Mutations in an antibody against a DUF3850 domain-containing protein

The target is a DUF3850 domain-containing protein from Flavobacteriales, possibly just one domain of it: MRVHELKVKQPFYDDLYFQKKSFEVRLNDRNYKKGDILHLKEFPKENFEKQTGLFREVIYILEGGEYGIKKDYVVLGLKKIEIK

The starting antibody, with each chain numbered sequentially from its own first residue: VH: EVQLVESGGGLVQPGGSLRLSCAASGYTIENKVMNWVRQAPGKGLEWVGMILAAIQLERYNQKFKDRFTISVDKSKNTLYLQMNSLRAEDTAVYYCARTITSYPGNPFGYWGQGTLVTVSS VL: DIQMTQSPSSLSASVGDRVTITCRASKTIKKFLAWYQQKPGKAPKLLIYSASSLQSGVPSRFSGSGSGTDFTLTISSLQPEDFATYYCQQYDDDPWTFGQGTKVEIK

Predicted starting complex, target first:
């Protein structure tokens, strides 16, 4: 299980924050796996490095090469992390 | 700049307990994956476990399950390793380490100086 | 768990030599391999990540190659400060595991 820091531009950052969007489309340069954690940070943003950001778990992976999605890309299905 | 400083090592008897500390500066510890790695004298490196405190995520090398616990005190920006039921084979230098944020992922780019734990009768 | 096997366990070399150290994973780790240098009494220092990417501040005589299960660290011209122990580490899946180390000594 890896944790991936990723930059997210608006309005997609707010859409993820408010759970209007529950996926990410990314170049698969990270070898994403189910169970990996995404640490999503708004970019551009003043004091980018100090922001808390969002944490999401990868629960589904659609590999590219079908449905008009480029072969080197993936669609990552995400869920909010339950903190007990 | 990122700095990690371990403390709390020393001599302890078999069956005893010890808590190690890792004081972090230059960043907010709870938002980064923090690790403990140990090295027995004259031996190689062994991963103990990790924590991402922001989401209460803890992962351990199964070798240490139920004996070692990793925690973070957010107010002190400090990582801890609680070690219980210590054995002679736990004698090692214990390092705290933080991952780099560069693509891709989780290698250990920042290390403390280490703290020695000696478990001996 | 993914086992990492380094070869050789030790080697003797002279300043200016080309040194090659290998690391083999028990299953594919794609490119998720790091190399560390450690000198006596000091913490490990990250040299290489993603199998071949040079960490900032590391001299260009260090290079890494490989993917899948077989990886190589090369020092193109050994310098006096390079006598140390070198470790590979996989970070594809936890538990994170290290090779046994390779000690590079003065011949």
């Amino acid at each position: 299980m890896r944790v991936h820091e990723l930059k997210v531009k608006q309005p997609f950052y707010d859409d993820l924050y408010f759970q209007k969007k529950s996926f990410e489309v990314r170049l698969n340069d990270r070898n994403y796996k189910k169970g990996d954690i995404l640490h999503l940070k708004e970019f551009p943003k003043e004091n980018f490095e100090k922001q808390t950001g969002l944490f999401r778990e990868v629960i589904y992976i659609l590999e590219g090469g079908e449905y008009g999605i480029k072969k080197d890309y993936v669609v990552l299905g995400l869920k909010k992390i339950e903190i007990k | 700049e990122v700095q990690l400083v371990e403390s709390g090592g020393g001599l302890v008897q078999p069956g005893g307990s010890l808590r190690l500390s890792c004081a972090a500066s230059g960043y907010t510890i709870e938002n980064k994956v923090m690790n403990w790695v140990r090295q027995a004298p004259g031996k190689g490196l062994e991963w103990v476990g990790m924590i991402l405190a922001a989401i209460q995520l803890e992962r351990y090398n199964q070798k240490f399950k139920d004996r070692f616990t990793i925690s973070v005190d957010k107010s002190k920006n400090t990582l801890y390793l609680q070690m219980n039921s210590l054995r002679a084979e736990d004698t090692a230098v214990y390092y705290c380490a933080r991952t780099i944020t560069s693509y891709p992922g989780n290698p250990f780019g920042y290390w403390g100086q280490g703290t020695l734990v000696t478990v001996s009768s | 768990d993914i086992q990492m096997t380094q070869s050789p366990s030790s080697l003797s070399a002279s300043v200016g030599d080309r040194v090659t150290i290998t690391c083999r994973a028990s299953k594919t780790i794609k490119k998720f391999l790091a190399w560390y240098q450690q000198k006596p009494g000091k913490a490990p220092k990250l040299l290489i990540y993603s199998a071949s990417s040079l960490q900032s501040g590391v001299p260009s005589r260090f290079s890494g190659s490989g993917s899948g299960t077989d990886f190589t660290l090369t020092i193109s011209s050994l310098q006096p400060e390079d006598f140390a122990t070198y470790y590979c580490q996989q970070y594809d899946d936890d538990p994170w595991t290290f090779g046994q180390g390779t000690k590079v000594e003065i011949k």

The structures, and every effect on binding described here, come from a structure prediction model; they are presumably reasonable guesses, not measurements.

1. The first mutant combines heavy-chain Y103G, in CDR-H3, with light-chain W96Y, in CDR-L3. It is about as good a predicted binder as the starting antibody, which stays the reference. Heavy-chain Tyr103 lies against target Asp29 and Arg30, and its side chain hydrogen-bonds to the backbone of Asp29; Gly103 keeps only a slight contact with Arg30. Light-chain Tyr96 gains a side-chain hydrogen bond to the backbone of target Met1, where Trp96 makes only light contact. Heavy-chain Asn106 also gains one, to the backbone of target Val3. Perhaps these new polar contacts offset the lost tyrosine.

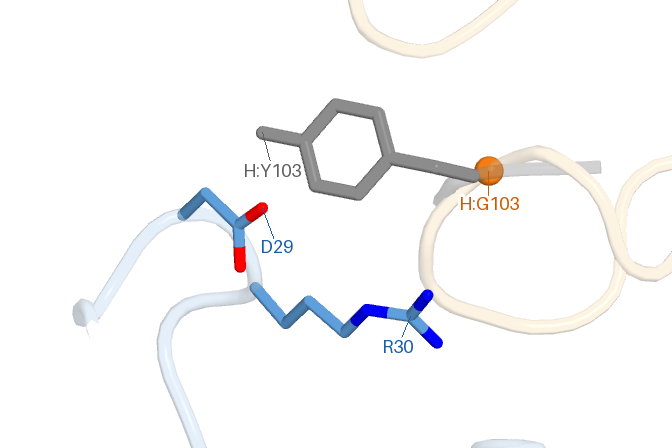
Heavy-chain Y103G beside target Asp29 and Arg30, with the old side chain in gray, the new one in orange and the target's residues in blue. These views use one predicted model apiece and draw its polar contacts as dashes; the discussion ignores those that don't recur across predictions.

2. Next come four mutations: heavy-chain K32R in CDR-H1, A53P in CDR-H2 and T101I in CDR-H3, plus light-chain F32I in CDR-L1. This mutant is a better predicted binder and becomes the reference. Heavy-chain Lys32 has a salt bridge with target Glu5; Arg32 reaches both Glu5 and Glu49, though it still sits near the like charge of target Lys41. Ile101 stays against Glu5, and residue 53 has no steady contact before or after. Light-chain Ile32 keeps target Arg30 and Asn31 but gives up Arg2. The second salt bridge may help, but four mutations arrive together and none can claim the credit.

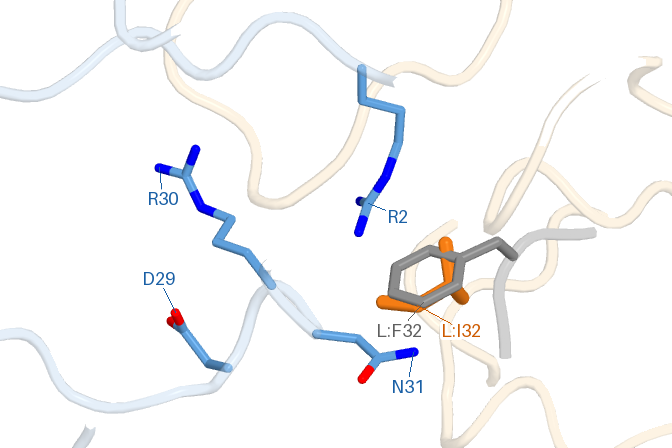
Light-chain F32I beside target Arg2, Asp29, Arg30 and Asn31.

3. This mutant carries heavy-chain L57V, in CDR-H2, and light-chain D92N, in CDR-L3. It is a poorer predicted binder, so the reference stands. Val57 still rests on target Met1, as Leu57 does. Light-chain Asn92 keeps its hydrogen bond to target Asn31 and its backbone hydrogen bond to Lys33, but the salt bridge with Lys33 goes. Neighbouring Asp93 picks up that salt bridge and loses its hydrogen bond to the backbone of Met1. A likely factor is that neutral asparagine cannot pair with the lysine's charge.

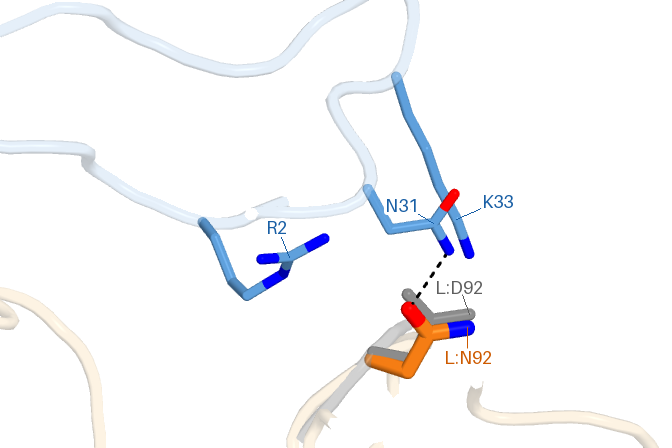
Light-chain D92N beside target Arg2, Asn31 and Lys33.

4. Here light-chain D92N returns, joined by heavy-chain R32H in CDR-H1 and P104Y and G105A in CDR-H3. Against the unchanged reference, the mutant is again a poorer predicted binder. Heavy-chain His32 has no steady contact, so the salt bridges from Arg32 to target Glu5 and Glu49 disappear. Tyr104 gains a backbone hydrogen bond to target Arg30, while Ala105 loses a slight touch on the same residue. Light-chain Asn92 again lacks the salt bridge with target Lys33, and Asp93 shifts as before. The loss of charge pairing at two positions plausibly outweighs one new hydrogen bond.

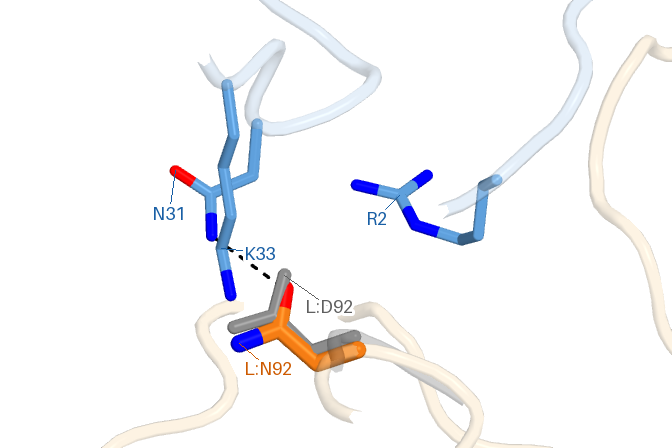
Light-chain D92N, in the mutant with three heavy-chain mutations, beside target Arg2, Asn31 and Lys33.

5. Four mutations again: heavy-chain V33I in CDR-H1, S102T and G105S in CDR-H3, and light-chain D92E in CDR-L3. The result is a far poorer predicted binder, and the reference is kept. In the reference, Val33 sits on target Val3, Ser102 and Gly105 lightly touch Glu5 and Arg30, and Asp92 holds Asn31 and Lys33. For the mutant, the model cannot place the antibody reliably, so there are no new contacts to read. Each mutation adds bulk, which may fit badly, but nothing shows which one matters.

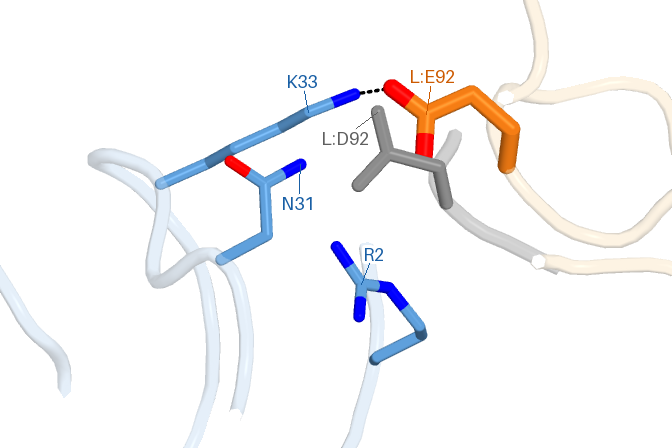
Light-chain D92E beside target Arg2, Asn31 and Lys33.

6. The next pair is heavy-chain Q56D, in CDR-H2, and light-chain I32F, which restores the starting residue in CDR-L1. Together they make a poorer predicted binder, and the reference does not change. Heavy-chain Gln56 lies against target Ile83; Asp56 only grazes Ile83 and Lys84. Light-chain Phe32 recovers contact with target Arg2 while keeping Arg30 and Asn31, yet nearby Tyr91 loses its backbone hydrogen bond to Arg2. A charged aspartate probably suits greasy Ile83 less well than neutral glutamine does.

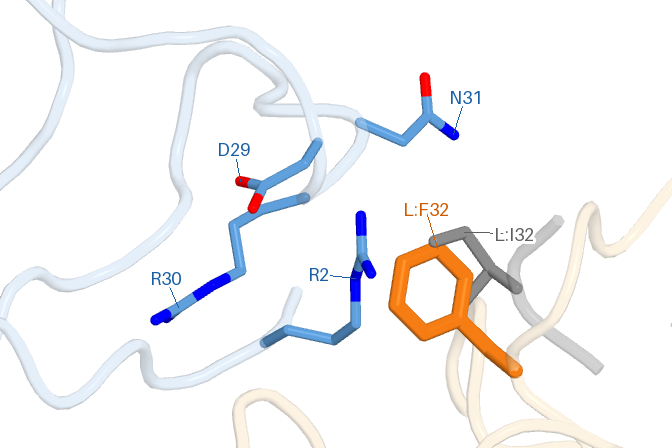
Light-chain I32F beside target Arg2, Asp29, Arg30 and Asn31.

7. Two CDR-H3 mutations follow, heavy-chain I101T and Y103G, the first restoring the starting threonine. The mutant is a better predicted binder than the reference and takes its place. Thr101 touches target Glu5 and Glu49 only lightly, where Ile101 sits firmly on Glu5. Tyr103, which has just a slight contact with target Arg30 in this reference, gives way to a glycine with a backbone hydrogen bond to Arg30. Perhaps glycine, having no side chain, lets the loop come close enough for that bond; the share of each mutation is unknown.

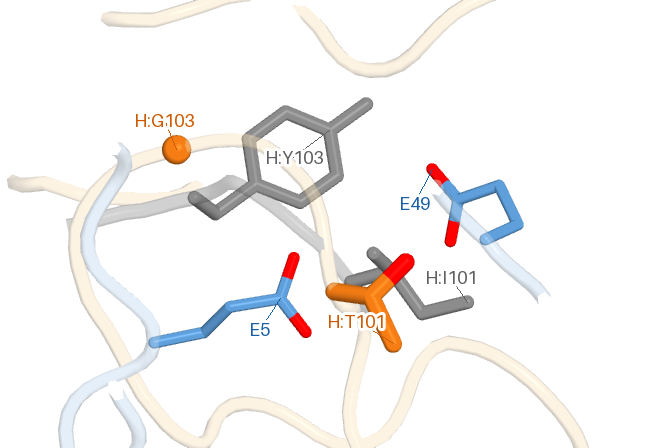
Heavy-chain I101T and Y103G, with target Glu5 and Glu49.

8. Now two light-chain CDR-L3 mutations, Y91P and D93T. This one is a poorer predicted binder, and the reference holds. Tyr91 rests on target Arg2 and makes a backbone hydrogen bond to it; Pro91 leaves only a faint contact. Thr93 swaps the hydrogen bond to the backbone of target Met1 for one to Lys33, and Asp92 gains a salt bridge with Arg2. The loss of the broad aromatic ring over Arg2 may be what costs most.

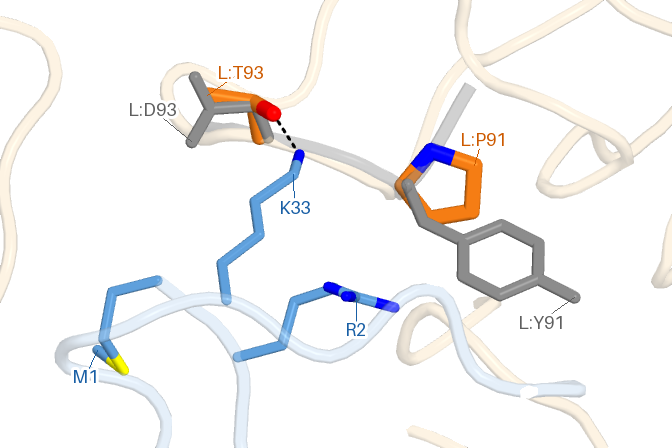
Light-chain Y91P and D93T beside target Met1, Arg2 and Lys33.

9. Heavy-chain P104Y, in CDR-H3, is paired with light-chain D93M, in CDR-L3. Once more the mutant is a poorer predicted binder and the reference remains. Tyr104 lies against target Arg30 just as Pro104 does. Light-chain Met93 loses the side-chain hydrogen bond to the backbone of target Met1 and only brushes Lys33. Methionine's nonpolar side chain is a poor substitute for aspartate there, which may explain the drop.

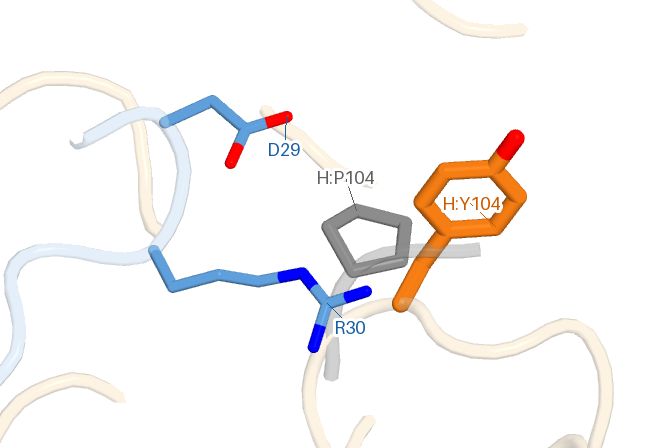
Heavy-chain P104Y beside target Asp29 and Arg30.

10. This mutant has heavy-chain R32G, in CDR-H1, and I55M, in CDR-H2. As a predicted binder it is level with the reference, which is retained. Gly32 gives up the salt bridges with target Glu5 and Glu49, but also the like charge near Lys41. Met55 keeps target Phe55 and Ile81, trading Ile37 for Ile83. Elsewhere, heavy-chain Thr101 gains Val3 and a backbone-to-backbone hydrogen bond with Glu5, while Leu52 loses Val3. Relief from the repulsion at Lys41 may help balance the lost salt bridges.

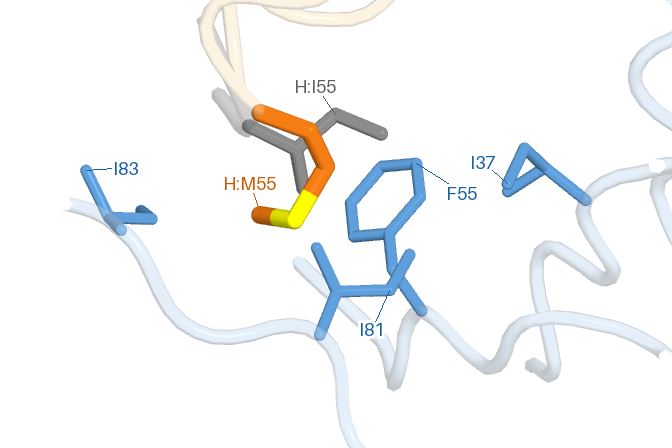
Heavy-chain I55M beside target Ile37, Phe55, Ile81 and Ile83.

11. Heavy-chain R32K brings back the starting residue in CDR-H1, alongside heavy-chain G109L in CDR-H3. The pair gives a better predicted binder, which becomes the reference. Lys32 has neither of arginine's salt bridges and still sits near target Lys41; Leu109 has no steady target contact. Thr101 gains target Val3 and the backbone-to-backbone hydrogen bond with Glu5, and light-chain Ile32 now reaches Arg2. Against that, light-chain Tyr91 and Asp93 lose their hydrogen bonds to Arg2 and Met1. The contacts do not clearly explain the improvement.

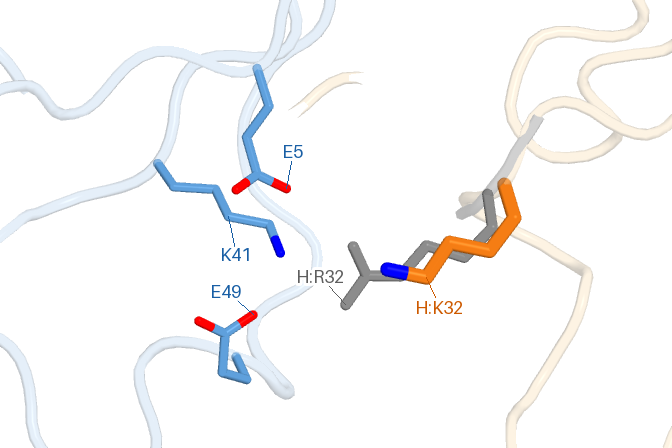
Heavy-chain R32K beside target Glu5, Lys41 and Glu49.

12. Heavy-chain R59L, in CDR-H2, comes with light-chain D92E, in CDR-L3. It proves a far poorer predicted binder, leaving the reference in place. Leu59 still sits on target Met1. Light-chain Glu92 keeps Asp92's contacts with target Asn31 and Lys33, and adds a salt bridge and a backbone hydrogen bond to Arg2. Meanwhile heavy-chain Met50 loses Met1, Thr101 loses Val3 and Ser102 loses Glu5. Those losses may contribute, but the contacts do not account for so large a drop.

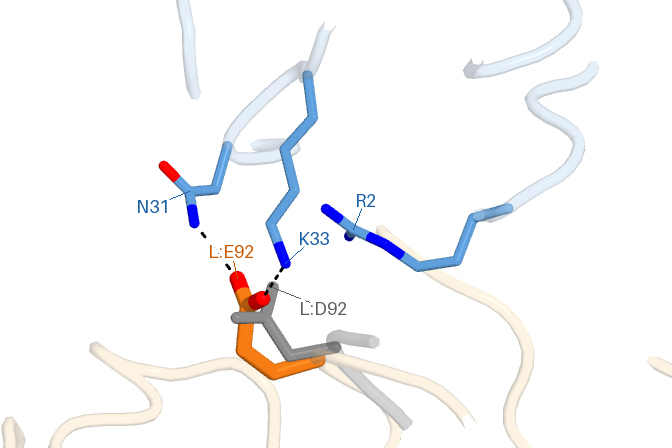
Light-chain D92E, in the mutant with heavy-chain R59L, beside target Arg2, Asn31 and Lys33.

13. The mutations are heavy-chain I55R, in CDR-H2, and light-chain D93T, in CDR-L3. Their mutant is a far poorer predicted binder, and the reference stays put. Ile55 nestles among target Ile37, Phe55 and Ile81; Arg55 loses Ile37 and touches Ile83 instead. Heavy-chain Leu52 also loses target Val3. Light-chain Thr93 gains a hydrogen bond to Lys33, and Asp92 a salt bridge with Arg2. A positive charge placed among greasy residues is the likeliest problem, though D93T comes with it.

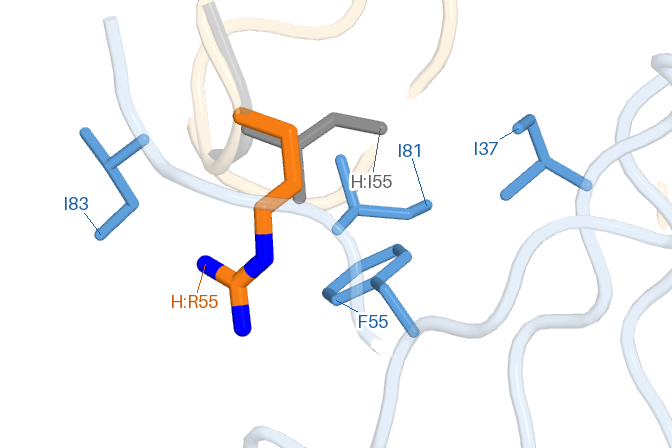
Heavy-chain I55R beside target Ile37, Phe55, Ile81 and Ile83.

14. Four mutations: heavy-chain N31D in CDR-H1 and M50I in CDR-H2, with light-chain I32L in CDR-L1 and D94E in CDR-L3. The combination is a poorer predicted binder, so the reference carries on. Asp31 keeps most of asparagine's light contacts, but Ile50 loses target Met1. Light-chain Leu32 moves from target Arg2 to Asn31, and Glu94 keeps the hydrogen bond to the backbone of Met1. Losing methionine's long, flexible side chain at position 50 may matter, but the four effects cannot be separated.

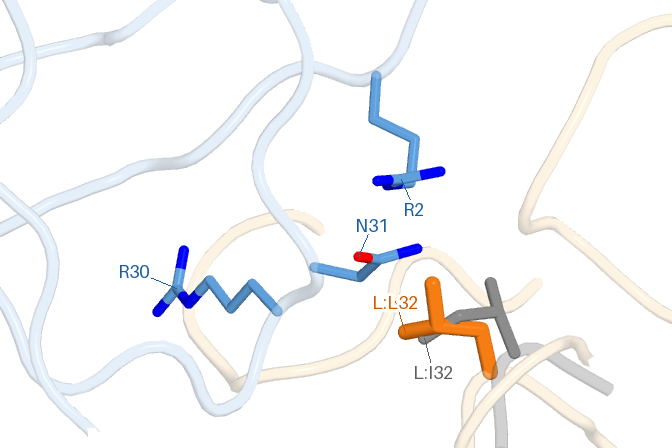
Light-chain I32L beside target Arg2, Arg30 and Asn31.

15. Heavy-chain A54S, in CDR-H2, joins light-chain D94K, in CDR-L3. This is a far poorer predicted binder than the reference, which is unchanged. Ala54 sits snugly on target Phe55, whereas Ser54 touches it only lightly. Neighbouring Ile55 loses target Ile37, and light-chain Tyr91 loses Arg2. Lys94 still hydrogen-bonds to the backbone of Met1. A polar hydroxyl probably suits aromatic Phe55 less well than a plain methyl, but D94K may share the blame.

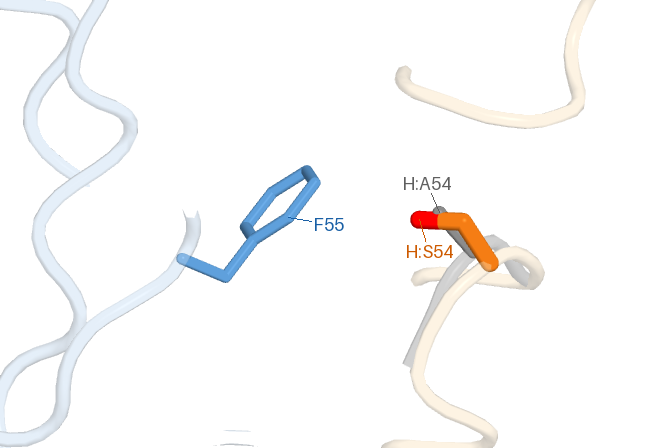
Heavy-chain A54S beside target Phe55.

The best design overall is the mutant from paragraph 11, a far better predicted binder than the starting antibody. It differs from the start by heavy-chain A53P, Y103G and G109L and light-chain F32I: VH: EVQLVESGGGLVQPGGSLRLSCAASGYTIENKVMNWVRQAPGKGLEWVGMILPAIQLERYNQKFKDRFTISVDKSKNTLYLQMNSLRAEDTAVYYCARTITSGPGNPFLYWGQGTLVTVSS VL: DIQMTQSPSSLSASVGDRVTITCRASKTIKKILAWYQQKPGKAPKLLIYSASSLQSGVPSRFSGSGSGTDFTLTISSLQPEDFATYYCQQYDDDPWTFGQGTKVEIK

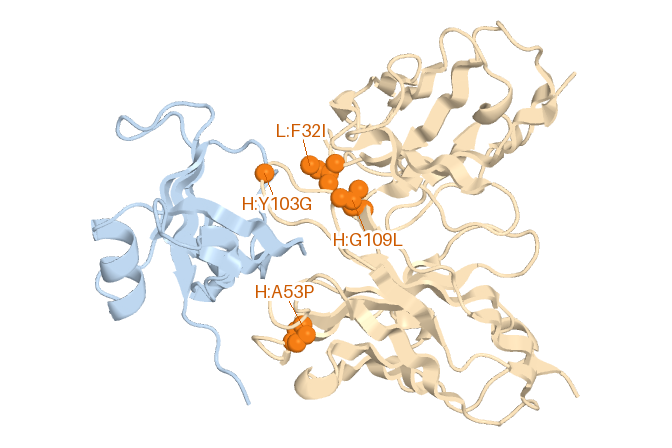
The whole final complex, with the target in pale blue, the binder in pale orange and the side chains that differ from the start as orange spheres.

What does this target want from a binder? The predictions favor a greasy CDR-H2: heavy-chain Leu52, Ala54 and Ile55 against target Val3, Ile37, Phe55 and Ile81. Methionine is tolerated at 55 in one mutant; arginine there, and serine at 54, belong to far poorer ones. In CDR-H3, small Gly103 looks welcome, and Pro104 is safer than tyrosine. Heavy-chain position 32 is forgiving, since its salt bridges do not track the outcome.

On the light chain, keep Asp92 for target Asn31 and Lys33: asparagine and glutamate there both appear only in poorer mutants. Keep Tyr91 for Arg2, Ile32 in CDR-L1, and aspartate at 93 and 94. Most of these mutations were tested in company, so treat each lesson as a leaning, not a rule.